Client: The target is a monooxygenase from Actinomycetes.

Target sequence: MTVTVLMDIPLRADTADVDAAFLHDLPATAGFPGNELTEVLSDESRPGTLTLLTRWASGAAYDEYVAWRRTPEGATRLPDIAAGPPSVRRFSSRLSFDET

Starting nanobody: QVQLVESGGGLVQAGGSLRLSCAASGSLDSKYVMGWYRQAPGKQRELVAAINTKGRAMYADSVKGRFTLSRDNAKNTVYLQMNSLKPEDTAVYYCNVTSRKQYWGQGTQVTVSS

The two are predicted to dock like this:
């Protein structure tokens, strides 16, 4: 069963290279086994927060990705841009209308 | 395990062009991202361009409109066409394959003289 994960990242007020940090990290997310979608979103009503949207083939695939990000090789540049810890919400698909 | 073979670097005058290639061989996962990072002396390694297996590419802002990344699925090879080169593009360029593990090429020097 697919899972969708929203990670809200509060940005530091004085962050000059937000896109560069994400661009550095995103290829590893998008290429990780089971990743189906990777997108960084701006919340138009909350300009101080970015949301990383990912979709995964299974919860197990997401769990493996998270474990990898905890290793030295998987470390991100999020500390360079984040004002505090990200908040994470994980969703299972309930209803969808999609093409094959 | 994955092996990466890079080619195409060298010395070029500002405004010139180079084409880098990187061929991947070995045990590739079905899902991976290939691309190029670069590192100039004294600077952090930065993404230049990356492309997924469906042919969708992303680029650093500093190279958009000048560099084009493409792939040949049959050969597991990516090509970085670098046009309108500037001295600030001078760096060692590393091919990367990213999946459960990351694999890096040996690096190829690109030098852009003014």
């Amino acid at each position: 069963m697919t899972v969708t994960v929203l990670m809200d990242i509060p940005l530091r007020a004085d962050t000059a290279d937000v896109d560069a940090a994400f661009l550095h990290d995103l290829p590893a997310t998008a290429g990780f086994p089971g990743n189906e979608l990777t997108e960084v979103l701006s919340d138009e009503s909350r300009p101080g927060t970015l949301t990383l949207l990912t979709r995964w083939a299974s919860g197990a695939a997401y769990d493996e990705y998270v474990a990898w990000r905890r290793t030295p090789e998987g470390a991100t540049r999020l500390p360079d841009i984040a004002a505090g810890p990200p908040s994470v919400r994980r969703f299972s698909s309930r209803l969808s209308f999609d093409e094959t | 395990q994955v092996q990466l073979v890079e080619s195409g670097g060298g010395l070029v005058q500002a405004g010139g062009s180079l084409r880098l290639s990187c061929a991947a061989s070995g045990s590739l996962d079905s899902k991976y991202v290939m691309g190029w990072y670069r590192q100039a002396p004294g600077k952090q390694r930065e993404l230049v361009a990356a492309i997924n297996t469906k042919g969708r590419a992303m680029y650093a802002d500093s190279v958009k409109g000048r560099f084009t990344l493409s792939r040949d699925n049959a050969k597991n090879t990516v090509y970085l066409q670098m046009n309108s080169l500037k001295p600030e593009d001078t760096a060692v360029y590393y091919c990367n394959v990213t999946s459960r593990k990351q694999y890096w090429g040996q690096g190829t020097q690109v030098t852009v003289s003014s």

Consultant: Every structure and every effect on binding discussed here is computed rather than measured.

Client: Numbering each chain sequentially, how does the binder substitution V33->I look for binding?

Consultant: Very poor; predicted binding deteriorates sharply. V33, in CDR1, rests against the target's helical residues P27, A30 and G31. With isoleucine, no reliable complex emerges. The fit may be too close for even one extra carbon, so valine stays.

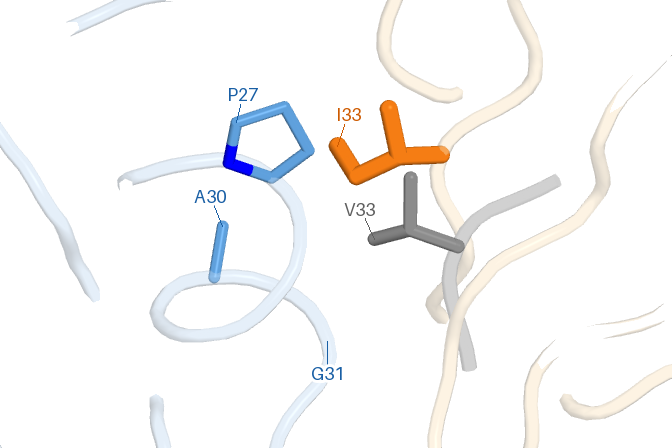
V33->I near target P27, A30 and G31, with the old side chain gray, the new one orange and target residues blue. Only one of the repeated predictions is pictured each time, with dashes for its possible hydrogen bonds; only those that persist from model to model count as bonds in the text.

Client: Is complex formation favoured or disfavoured by T98->S, in CDR3?

Consultant: Strongly favoured in the prediction, so this becomes the baseline. Threonine lies against target P27 and A28, while serine keeps only P27. The binder's R100 also loses a backbone hydrogen bond to target W68. Lost contacts don't explain a gain, but dropping a methyl group may relieve crowding against the helix.

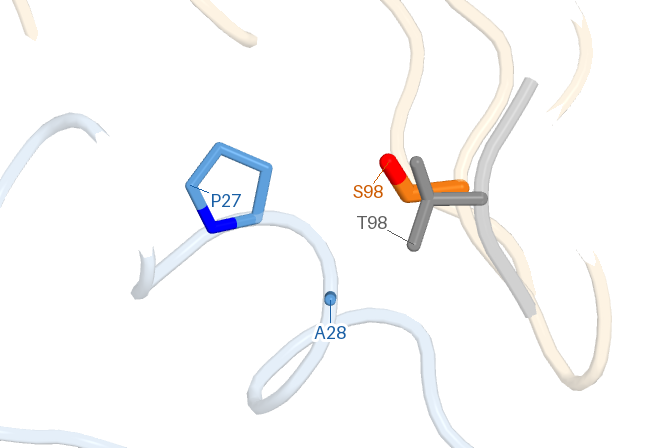
T98->S beside target P27 and A28.

Client: What does S98->L do to affinity?

Consultant: It greatly reduces predicted affinity. Serine sits against target P27, whereas the leucine variant has no dependable placement on the target. That fits the idea of a cramped site, and serine stays.

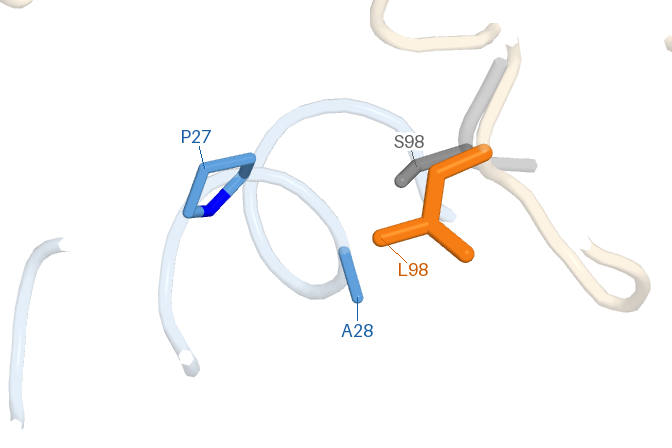
S98->L beside target P27 and A28.

Client: Will Y59->N together with S99->D let the binder engage the target more strongly?

Consultant: No, far less strongly, by prediction, and neither is kept. Y59 in CDR2 only grazes target L23, and S99 in CDR3 brushes target A28, G31, F32 and P33. The variant gives no trustworthy complex. Aspartate's charge may be unwelcome by that nonpolar patch, but the two effects can't be separated.

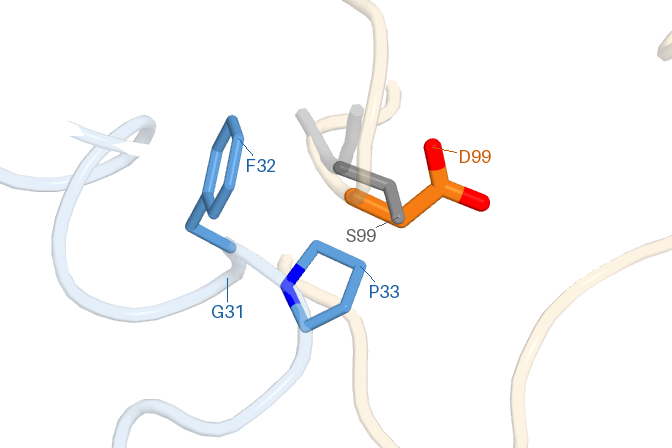
S99->D near target G31, F32 and P33.

Client: How does S98->T with S99->N look?

Consultant: Very unpromising; computed binding falls steeply, and the baseline stands. Residue 98 shifts its contact from target P27 to A28, while N99 still skims G31, F32 and P33. Threonine at 98 has already fared much worse than serine, so asparagine need not be the cause.

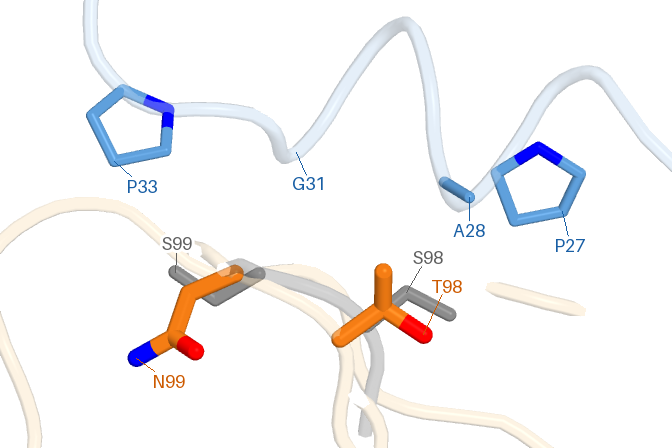
S98->T and S99->N with target P27, A28, G31 and P33.

Client: Is the complex favoured or disfavoured by S98->F?

Consultant: Heavily disfavoured in the model, so it is dropped. The ring reaches target A28, G31, F32 and W68, but serine's contact with P27 goes, as does the packing of binder K31 against target N35. A bulky group can touch more of the target while apparently disturbing the fit around it.

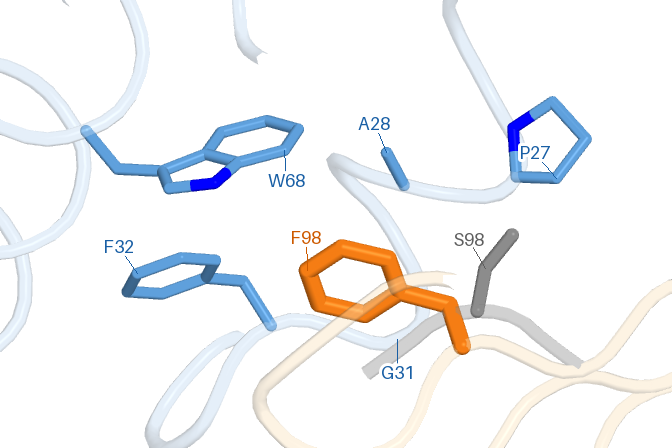
S98->F among target P27, A28, G31, F32 and W68.

Client: What does Q102->G, also in CDR3, do to affinity?

Consultant: Expected affinity drops a long way, and glutamine stays. Q102 makes only light contact with target A28 and W68 in this baseline, yet with glycine no convincing complex forms. Those contacts hardly account for the loss; glycine's flexibility may unsettle the loop.

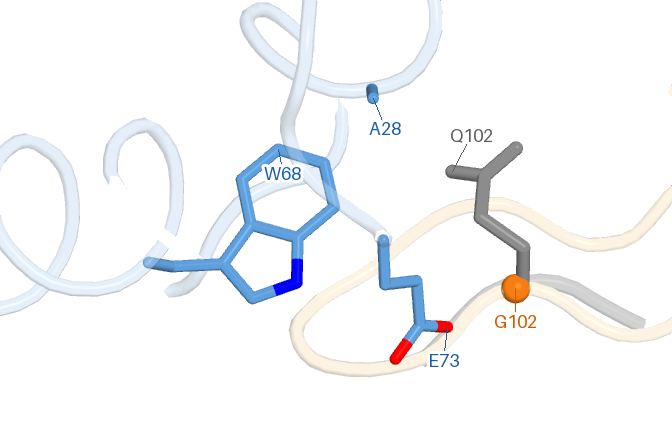
Q102->G near target A28, W68 and E73.

Client: Will A50->G with S98->T give stronger engagement?

Consultant: No, it is predicted to be much weaker, and both are discarded. A50 in CDR2 and S98 each lean on target P27, and the variant cannot be placed with confidence. Glycine removes a methyl group from that contact, but the unfavourable threonine comes with it, leaving glycine's own effect unknown.

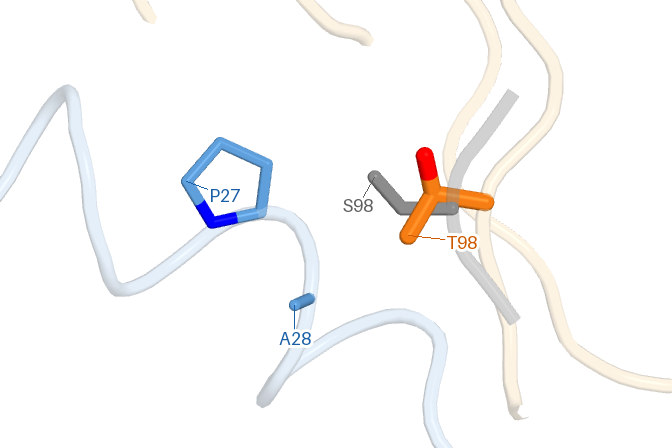
S98->T beside target P27 and A28.

Client: How does Y59->F with S99->T look for binding?

Consultant: Unremarkable, with predicted binding about unchanged, so the baseline stays. F59 grazes target L23 as tyrosine does, and T99 brushes A28, G31, F32 and P33 as serine does. Both are conservative changes at lightly touching positions, which may be why the pair is tolerated.

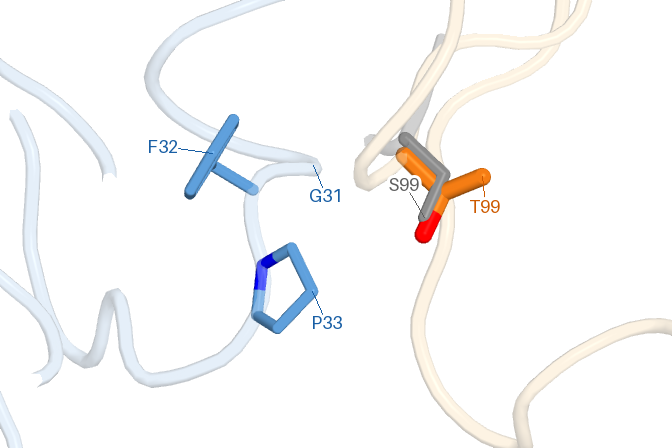
S99->T near target G31, F32 and P33.

Client: Is complex formation favoured or disfavoured by V33->Q?

Consultant: Strongly disfavoured, according to the prediction. Valine's fit against target P27, A30 and G31 gives way to no reliable arrangement at all. Glutamine is polar and isoleucine is not, but both are larger than valine, which points to size as the shared problem. Valine is kept.

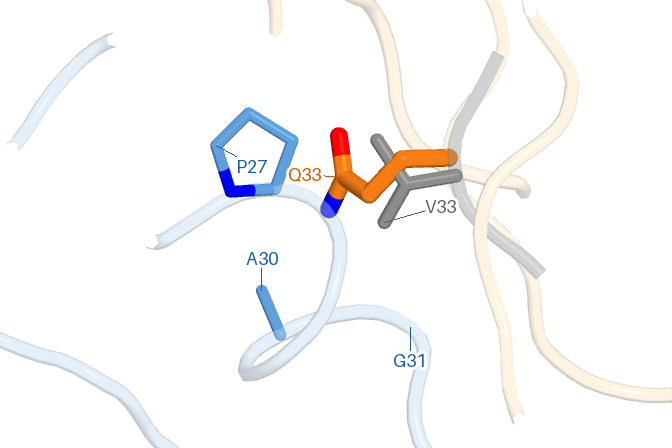
V33->Q near target P27, A30 and G31.

Client: And what does Y59->E do to affinity?

Consultant: It raises predicted affinity and becomes the baseline. Glutamate, like tyrosine, makes only glancing contact with target L23, but the neighbouring binder residue M58 now settles against L23. The benefit may be indirect, through a small adjustment of CDR2, since the glutamate shows no charge pairing with the target.

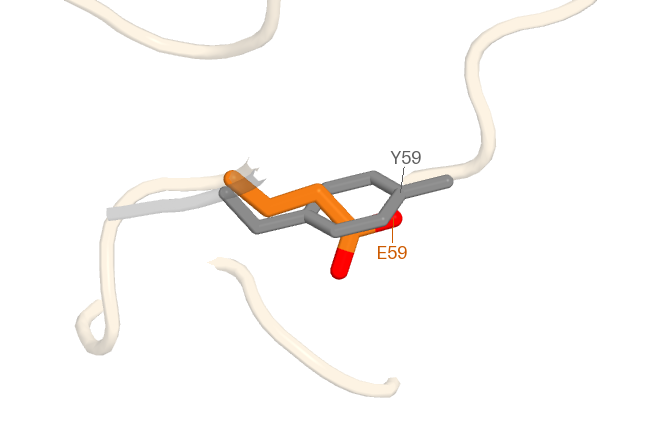
Y59->E, with no target residue close enough to be drawn.

Client: Will M58->I with S99->T let the binder engage more strongly?

Consultant: Yes, more strongly in the model, and both enter the baseline. I58 keeps methionine's contacts with target L23 and L26, while T99 skims G31, F32 and P33 but no longer A28. Binder A50 picks up contact with target P27, and binder R100 with target F32. A stiffer, branched hydrophobic side chain plausibly suits those leucines, though neither substitution is tested alone, so the credit belongs to the pair.

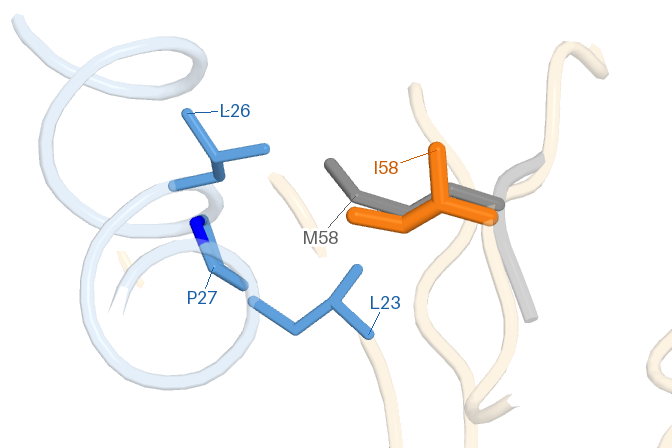
M58->I near target L23, L26 and P27.

Client: How does D29->L, in CDR1, look?

Consultant: Very poor; modelled binding deteriorates badly, and aspartate stays. D29 just brushes target P33, and the leucine variant yields no credible complex. So faint a contact doesn't explain the result. Aspartate may help shape the loop or keep that spot comfortably exposed to water.

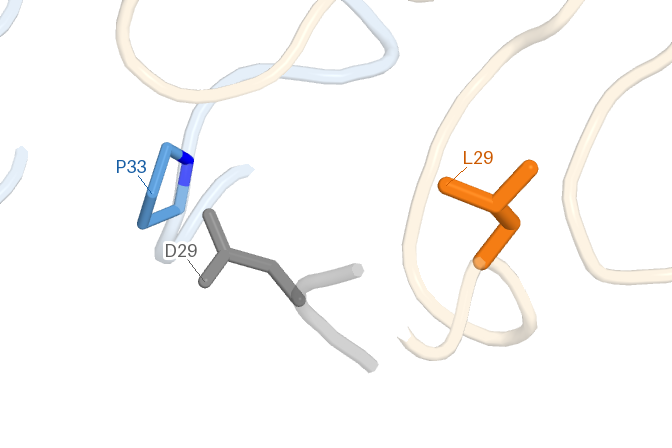
D29->L near target P33, with the variant laid onto the earlier design's pose.

Client: Is the complex favoured or disfavoured by S98->R?

Consultant: Greatly disfavoured in the prediction, so serine remains. Arginine meets target A28 instead of P27, and the damage reaches the binder's framework. Y37 loses both its packing against target H24 and its hydrogen bond to that residue's backbone, and Q44 parts from target R77. The long side chain probably levers the binder out of position.

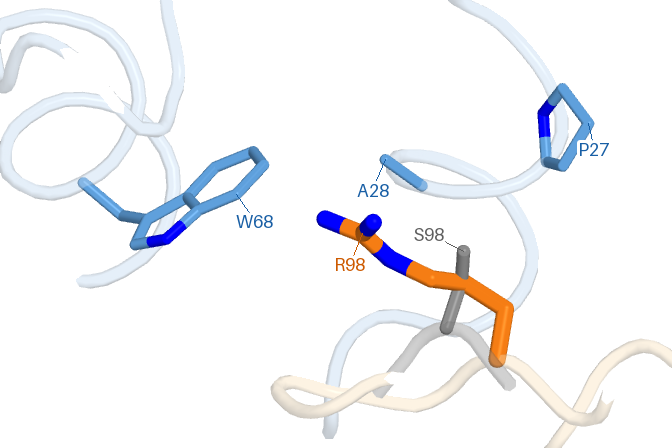
S98->R among target P27, A28 and W68.

Client: What does T99->P do to affinity?

Consultant: It cuts computed affinity severely and is not kept. Threonine skims target G31, F32 and P33, but proline reaches only G31. Binder K31 loses its hydrogen bond to the target's A30 backbone and its packing against G31, and binder Q102 comes away from target W68. Proline restricts the backbone, so it may reshape CDR3 and disturb CDR1 beside it.

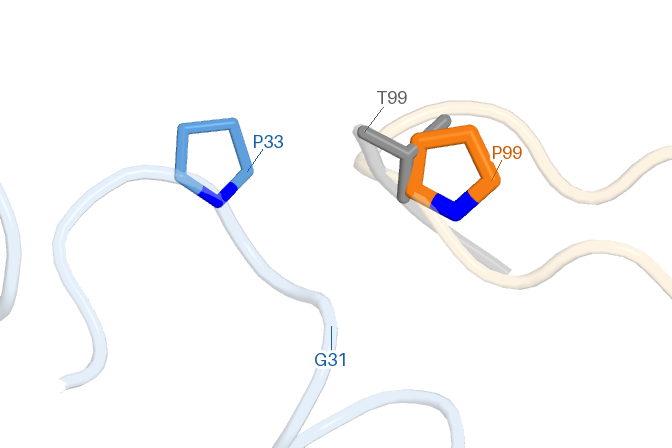
T99->P near target G31 and P33.

Client: Will K31->A, in CDR1, let the binder engage the target more strongly?

Consultant: No, less strongly, as predicted, so lysine stays. K31 hydrogen-bonds to the backbone of target A30 and N35 and lies against G31 and N35. Alanine retains just a light touch on G31. It lacks both the reach and the amino group that can donate bonds to backbone carbonyls, which likely explains the loss.

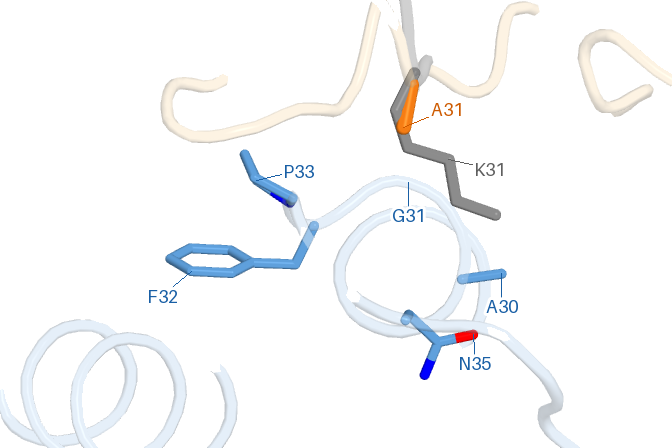
K31->A among target A30, G31, F32, P33 and N35.

Client: Which design comes out best overall?

Consultant: The one carrying M58->I, Y59->E, T98->S and S99->T. Its predicted binding is far better than that of the starting nanobody, and its interface is modelled with confidence.

Final sequence: QVQLVESGGGLVQAGGSLRLSCAASGSLDSKYVMGWYRQAPGKQRELVAAINTKGRAIEADSVKGRFTLSRDNAKNTVYLQMNSLKPEDTAVYYCNVSTRKQYWGQGTQVTVSS

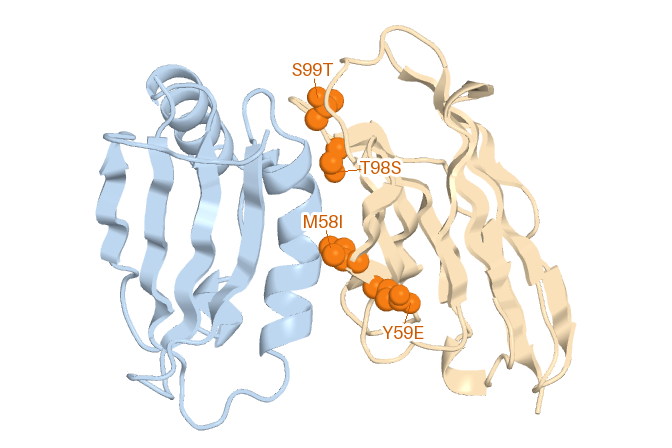
The whole final complex, with the target pale blue, the binder pale orange and the side chains that differ from the start as orange spheres.

Client: So what does this target want from a binder?

Consultant: The predictions favour a close fit of compact side chains around the target's helical stretch from L23 to G31. Target P27 is central, met by binder V33, L47, A50 and S98. Position 98 does best with serine and position 33 with valine, as every larger residue tried at either fares much worse. Hydrophobic I58 covers target L23 and L26, with glutamate preferred to tyrosine next door at 59.

Around that core, the modelled interface uses longer side chains with polar ends. Binder K31 bonds to the target backbone at A30 and N35. Binder R100 lies against target F32 and P33 and forms a salt bridge with E64, while binder Q102 contacts target W68 and E73. In the framework, Y37 meets target H24, and Q44 and R45 meet target R77. Of these, only K31 and Q102 are tested by substitution, and both are worth keeping.

The predictions favour serine or threonine at binder position 99, and argue against proline there, glycine at 102, leucine at 29 and shortening K31 to alanine. Above all, they discourage adding bulk where the binder meets the helix around target P27.